Client: A histidine sits in a loop at the binding site of my target, a MazF-family toxin from Lentilactobacillus kisonensis. I have a nanobody to edit against it.

Target: MTASMKKNDVGLAYVEFDDGSGGKRRPVLIVEDRGSYYATFSITTKFSSKSKRIQSIYFEIHEWAASGLRRPSWIDVGHVVRLEKTIKIQYIGKLQINDAQRFLKFLKEHYPNNIES

Starting nanobody: QVQLVETGGGLVQPGGSLKLSCAASGSNFNIYQWGWYRQAPGKQRELVATMYFDGETKSEDSVKGRFTISRDNAKNTVYLQMNSLKPEDTAVYYCNAERYVLGLKEYWGQGTQVTVSS

The predicted pose of the binder on its target:
Amino acid sequence: MTASMKKNDVGLAYVEFDDGSGGKRRPVLIVEDRGSYYATFSITTKFSSKSKRIQSIYFEIHEWAASGLRRPSWIDVGHVVRLEKTIKIQYIGKLQINDAQRFLKFLKEHYPNNIES
Amino acid sequence: QVQLVETGGGLVQPGGSLKLSCAASGSNFNIYQWGWYRQAPGKQRELVATMYFDGETKSEDSVKGRFTISRDNAKNTVYLQMNSLKPEDTAVYYCNAERYVLGLKEYWGQGTQVTVSS
């Protein structure tokens, strides 16, 4: 029925606020299909307010509009969010090829224990 | 690689508290996202608390206000403080470490039993 999400798809996931007052759609990057859930990275527009250490794990999406995003956006590699497949994710686009290649390089350069993998 | 050993489980009366410890050994304690999961008999393993790379934490709805994840970097240890324990919290509790490098990498401890019973 519902088409499955694939690696590097960009989606909007509805997340209820903790206080029950409503919710907010937030963009995510699909990292991996884990069977019962998707492992995802959060996508954020809030880069400049973060410390330099936190900024160092944010990946800048260059072709964000072509990926379905409405403003300059970053992938937050430090927040793996697990989305149960019962939660509806609205497909809005996918990471463009050049950004995907840059992202792979970013990941290889920013993990000090790459030899463990 | 990181190896994880949970301790601190046991038998406790309803309303009581326990603090679970997850001792990590091996490389680079500070590059992981940390989680506590639990699995009751006949049920799927479920996430109860997360600590993200930047130190932000989240407790899942089933335990919100009662369970808190924390860490001590000097001791390479992650904790789960469990308060106001209920019989439905009875489960094996697992520590989890994860990071993303060319795929998601996860590491699990062997678990520690928590039993809440009068």

Consultant: That is target H79; both chains are numbered sequentially, without an antibody scheme. Every structure and outcome here is predicted, not measured. Each variant is compared with the parent, the best design so far.

Client: What about N30R? This CDR1 asparagine has no steady contact.

Consultant: It scores level with the parent. Arginine finds no lasting partner either.

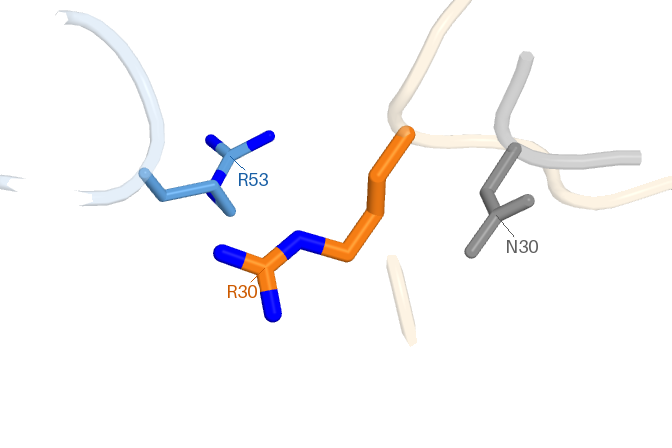
N30R near target R53, with the old side chain gray, the new one orange and target residues blue. Each close-up shows one of several predicted models, with close polar atoms joined by dashes; the description keeps to bonds found in a majority of the models.

Client: And S27N, at another CDR1 position without a stable contact?

Consultant: No predicted change. The asparagine stays unengaged, and binder L102 loses contact with target K108 at no evident cost.

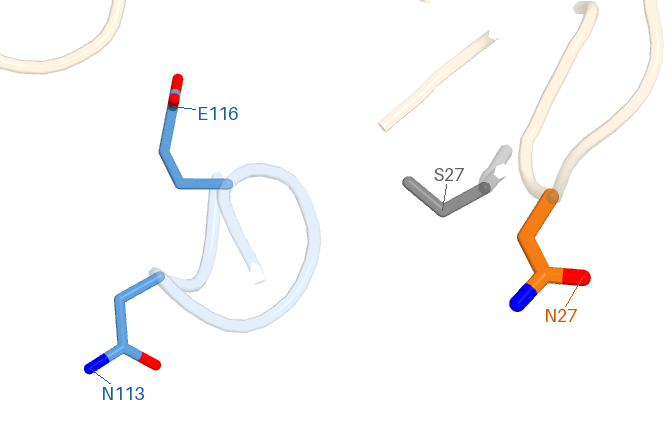
S27N with target N113 and E116.

Client: Y52H/D54I/E56V? In CDR2, Y52 rests on target H79, D54 meets target I54, and E56 grazes H79.

Consultant: A large predicted loss. No reliable binding arrangement emerges, and the three edits cannot be separated.

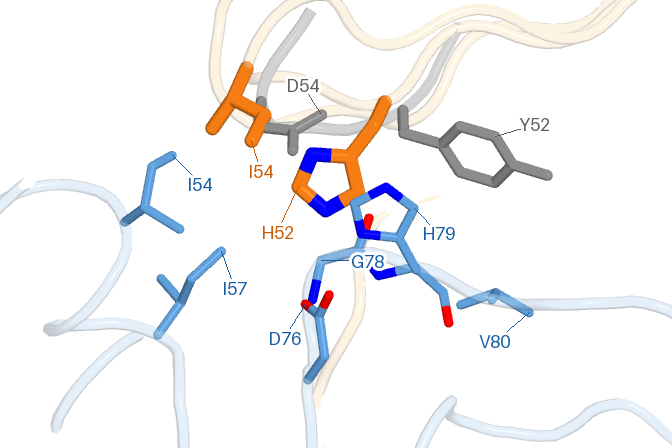
Y52H and D54I laid onto the parent's pose, near target I54 and H79.

Client: I31Y/N96I/L104M? I31 is unengaged, N96 brushes target R82, and binder L104's backbone hydrogen-bonds to target E32.

Consultant: About even with the parent. Tyrosine reaches target Y111 and N113, isoleucine has no partner, and methionine keeps the bond while touching target E32, R34, A39 and V80. Extra contact alone need not help.

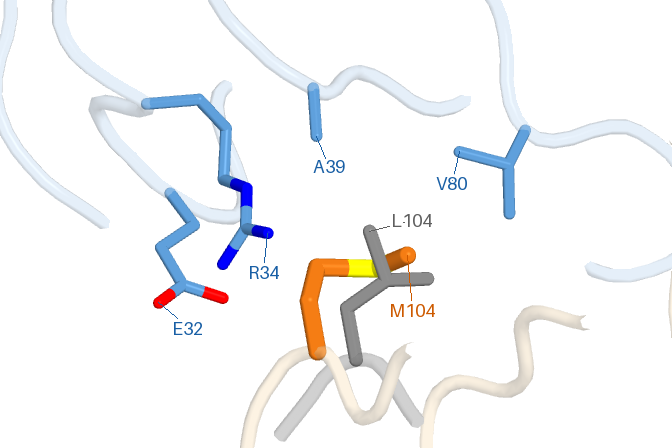
L104M with target E32, R34, A39 and V80.

Client: E98L? This CDR3 glutamate forms a salt bridge with target R82.

Consultant: It is expected to enhance affinity and becomes the parent. Leucine lies against target V80, and binder L104 gains contact with target R34. Covering a valine probably pays better than the salt bridge, since charges are costly to strip of water.

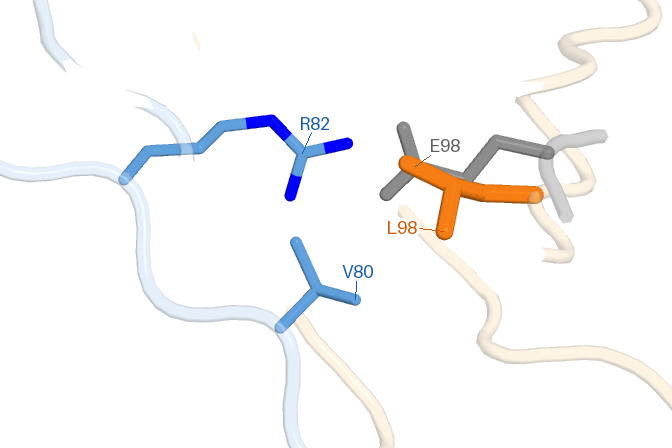
E98L with target V80 and R82.

Client: F53L/K58R/L98A? F53 contacts target R53, I57 and G78, K58 skims target D18, and L98 covers target V80.

Consultant: That scores far below the parent. Leucine keeps most of F53's contacts and arginine bonds to target E16's backbone, but alanine no longer reaches V80. That gap is a plausible cause, though not isolated.

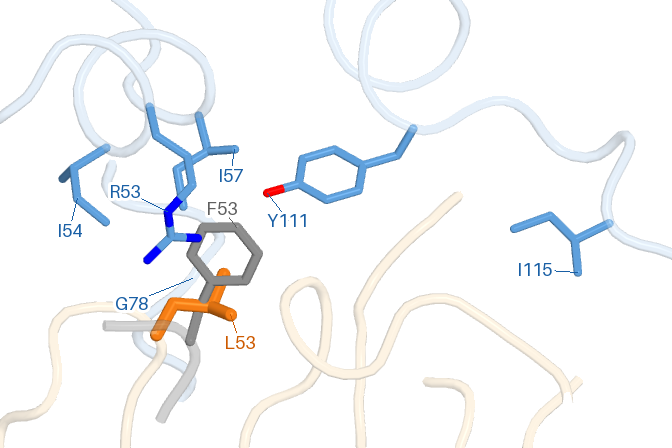
F53L with target R53, I57 and G78.

Client: Y52L alone, replacing the tyrosine against target H79?

Consultant: Expected to reduce affinity sharply. The complex has no dependable pose, suggesting that a hydrophobic side chain is not enough and H79 suits tyrosine's flat, polar-tipped ring.

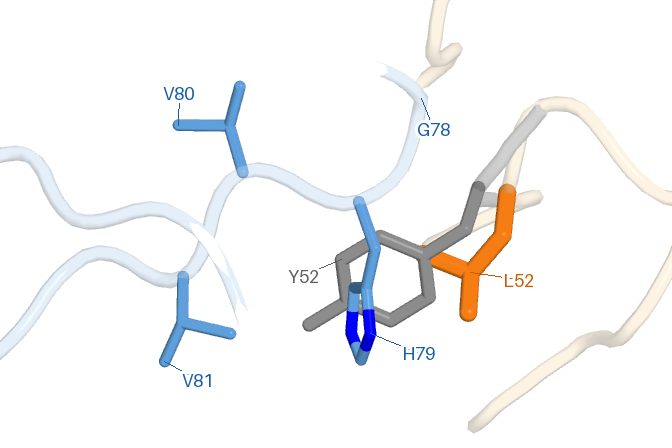
Y52L with target H79 and V80.

Client: Y52D/D54S/Y100R? Y52 and D54 touch target H79 and I54, while CDR3's Y100 nestles against target V31, F41 and L107.

Consultant: Another large predicted loss, with no trustworthy pose. Losing Y52 might suffice, and arginine is probably a poor match for that hydrophobic patch.

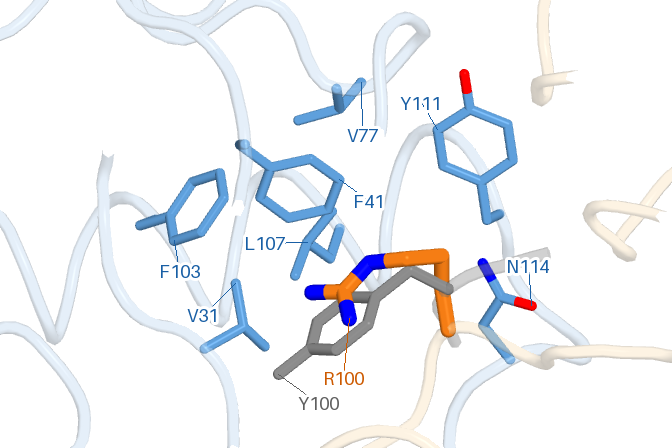
Y100R with target V31, F41 and L107.

Client: N30R/F53L/D54L? In this parent, N30 has a backbone hydrogen bond with target R53, F53 contacts target R53, I57 and G78, and D54 touches target I54.

Consultant: A predicted gain, and all three carry forward. The pose shifts, and R30 only grazes the target's tail. L53 keeps the backbone bond to G78 and reaches target Y111 and I115. L54 lies against target R53, I54 and I57, with a backbone bond to R53. Leucine probably suits those isoleucines better than aspartate, though the edits come together.

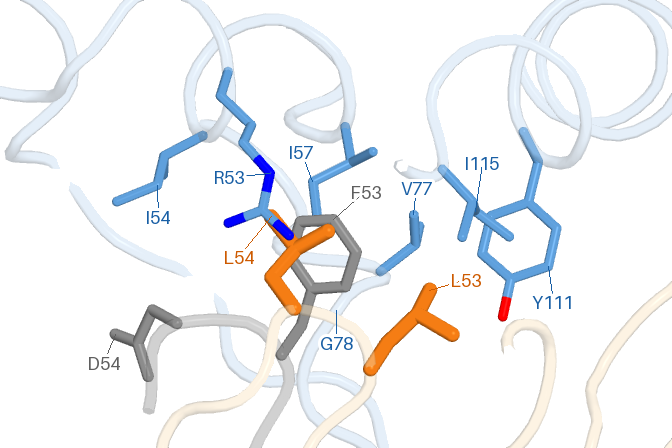
F53L and D54L with target R53, I54, I57, G78 and Y111.

Client: K105E, reversing a CDR3 charge that has no steady partner?

Consultant: The prediction hardly moves. Glutamate is equally unengaged, so charge seems unimportant here.

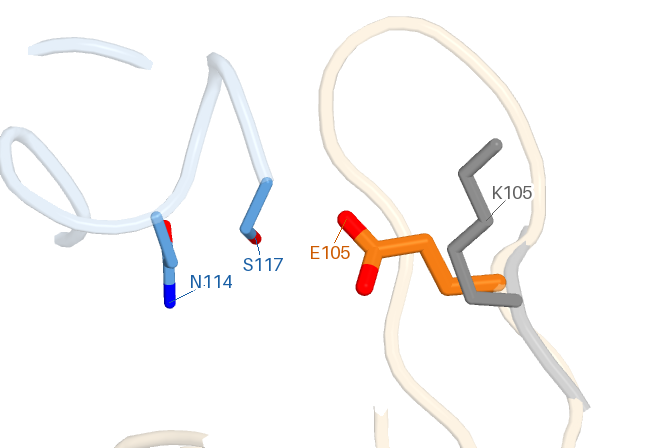
K105E with target N114 and S117.

Client: I31F/T57A/L102S? I31 touches target I115, T57 is free, and L102 leans on target L104 and K108.

Consultant: It scores alongside the parent. The pose shifts, phenylalanine meets target P112, alanine stays free, and serine only brushes target K7 and L104. L102's packing looks dispensable, unless other changes compensate.

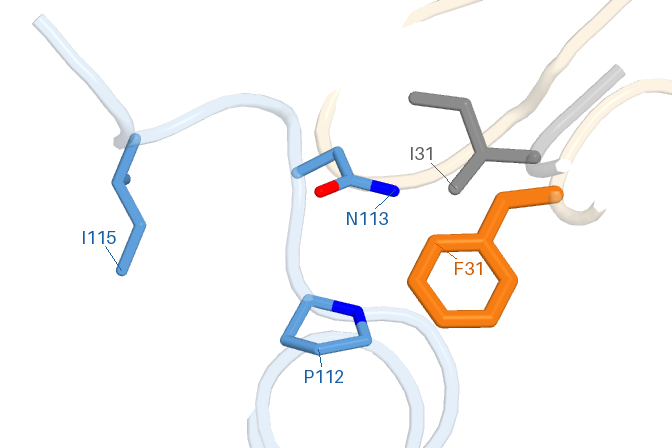
I31F with target P112, N113 and I115.

Client: Y52N/Y100F/L102P? The old residues contact, respectively, target H79, the patch around target F41, and target L104 and K108.

Consultant: Far below the parent, without a credible pose. Y52 is again missing, and proline may strain CDR3, so this says little about phenylalanine at 100.

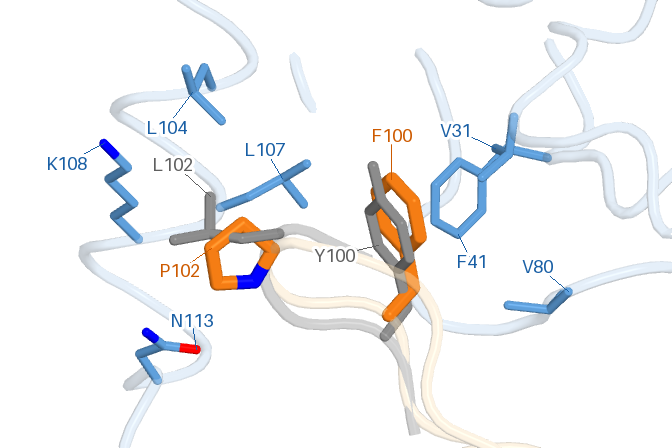
Y100F and L102P with target V31, F41, L104, L107 and K108.

Client: L54D, restoring aspartate where leucine contacts target R53, I54 and I57?

Consultant: A predicted loss. Aspartate retains only the contact with target I54. This isolates the leucine's value, which likely comes from covering hydrophobic surface on that helix.

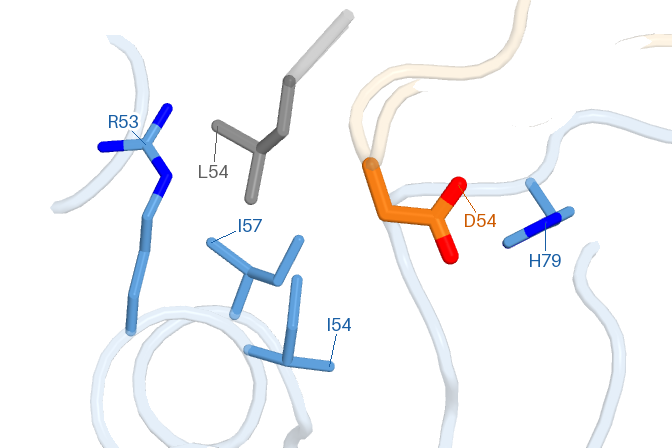
L54D with target R53, I54 and I57.

Client: I31L/Y52W/L53M? I31 touches target I115, Y52 target H79, and L53 target G78, Y111 and I115.

Consultant: These are expected to reduce affinity. In a shifted pose, L31 meets target Y111, tryptophan still touches H79, and methionine contacts target I57 and G78 without the backbone bond. The lost bond or the bulkier ring could be responsible.

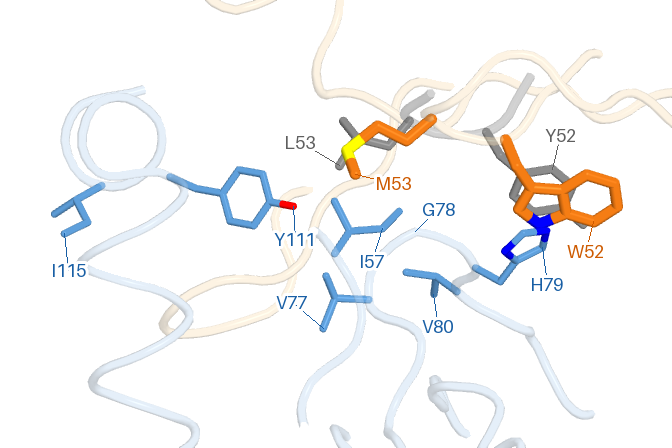
L53M and Y52W with target I57, G78 and H79.

Client: Y52I/L53H/L54R? That run of CDR2 covers target H79, G78 and the helix bearing I54.

Consultant: The predicted loss is large. Isoleucine still touches H79, but histidine barely reaches G78, arginine keeps only target I57, and binder E56 loses its hydrogen bond to H79. The whole loop apparently fits less well.

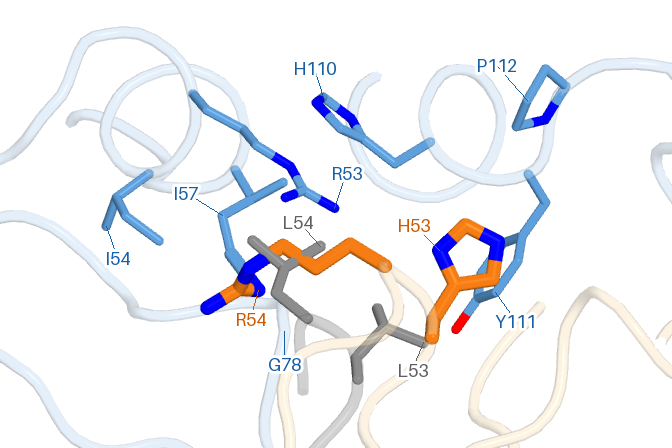
L54R and L53H with target R53, I54, I57 and G78.

Client: G103S, where the CDR3 glycine just grazes target E32?

Consultant: No appreciable difference is predicted. Serine grazes E32 too, so there seems to be room for a small side chain.

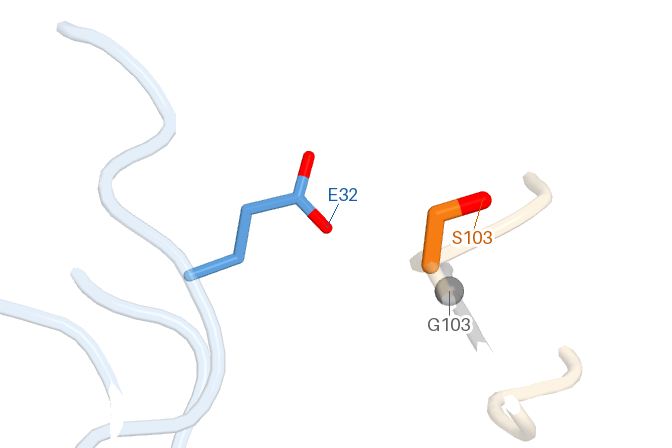
G103S with target E32.

Client: N96E? The asparagine now hydrogen-bonds to target R82.

Consultant: It ties with the parent. Glutamate makes a salt bridge with R82, but as at position 98, pairing with that charge offers no apparent advantage.

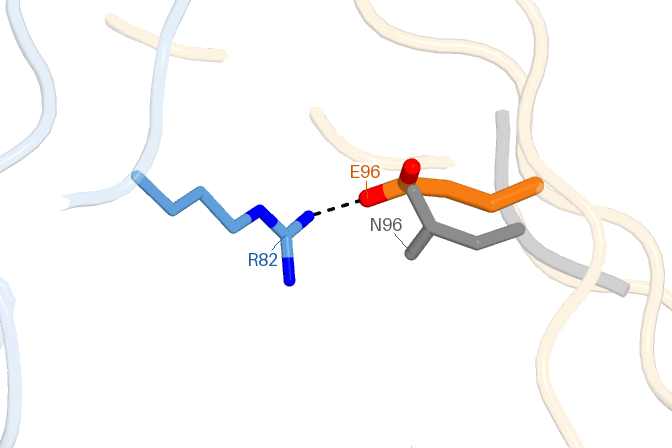
N96E with target R82.

Client: E56D/L102S/G103S? E56 hydrogen-bonds to target H79, L102 rests on target L104 and K108, and G103 skims target E32.

Consultant: This scores above the parent and replaces it. The shorter aspartate keeps the bond and also nestles against H79. S102 makes a backbone hydrogen bond with target K7, S103 is unengaged, and binder R99 gains contact with target Y111. Both serines appeared in neutral variants, which hints at E56D without isolating it.

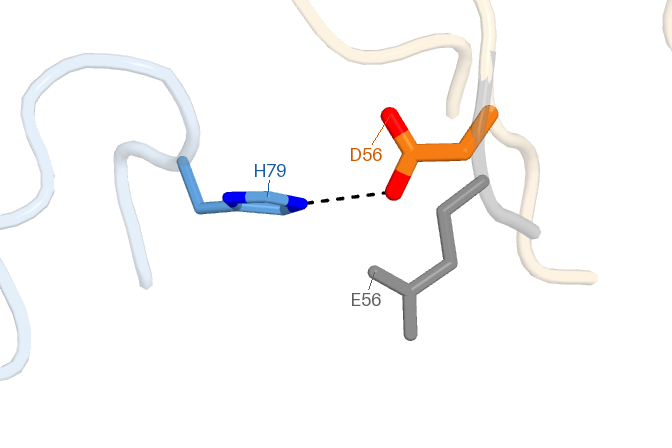
E56D with target H79.

Client: L53M/R99E/L104K? L53 contacts target G78 and Y111, R99 also lies on Y111, and binder L104 touches target R34.

Consultant: Expected affinity falls steeply, and no convincing pose remains. Lysine may be repelled by R34, and glutamate may suit Y111's ring poorly, but no single edit can be blamed.

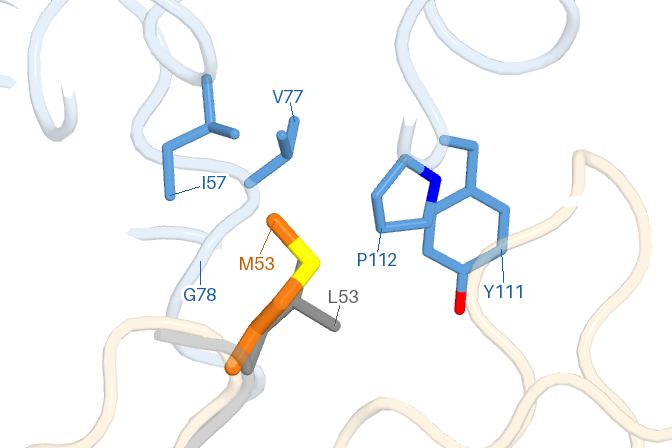
L53M laid onto the parent's pose, near target G78 and Y111.

Client: Which design comes out best overall?

Consultant: The one carrying N30R/F53L/D54L/E56D/E98L/L102S/G103S. It scores far above the start, with a confidently predicted interface.

Final nanobody: QVQLVETGGGLVQPGGSLKLSCAASGSNFRIYQWGWYRQAPGKQRELVATMYLLGDTKSEDSVKGRFTISRDNAKNTVYLQMNSLKPEDTAVYYCNALRYVSSLKEYWGQGTQVTVSS

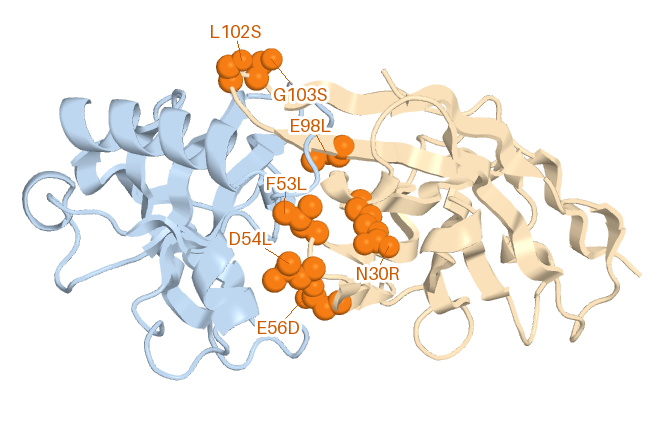
The final complex, target pale blue and binder pale orange, with side chains that differ from the start as orange spheres.

Client: So what does this target want from a binder?

Consultant: The predictions favor a close fit around target H79, with tyrosine at binder 52 and, less certainly, aspartate at 56. They favor leucine at 54 against target I54 and I57, and leucine at 98 over target V80. Position 53 bonds backbone to backbone with target G78, whether phenylalanine or leucine.

The best design also keeps Y100 on target V31, F41 and L107, R99 and V101 on target Y111, and L104 and E106 on target R34. Binder Q33 and Y37 hydrogen-bond to target V80 and R82. None of these is tested alone. Binder positions 27, 30, 103 and 105 tolerate the edits tried.

The predictions argue against replacing Y52, since every variant that does so scores lower, and against acidic residues at 54 or 98, where leucine covers hydrophobic surface. New charges at 99, 100 and 104 are suspect too, though only seen in combination with other edits.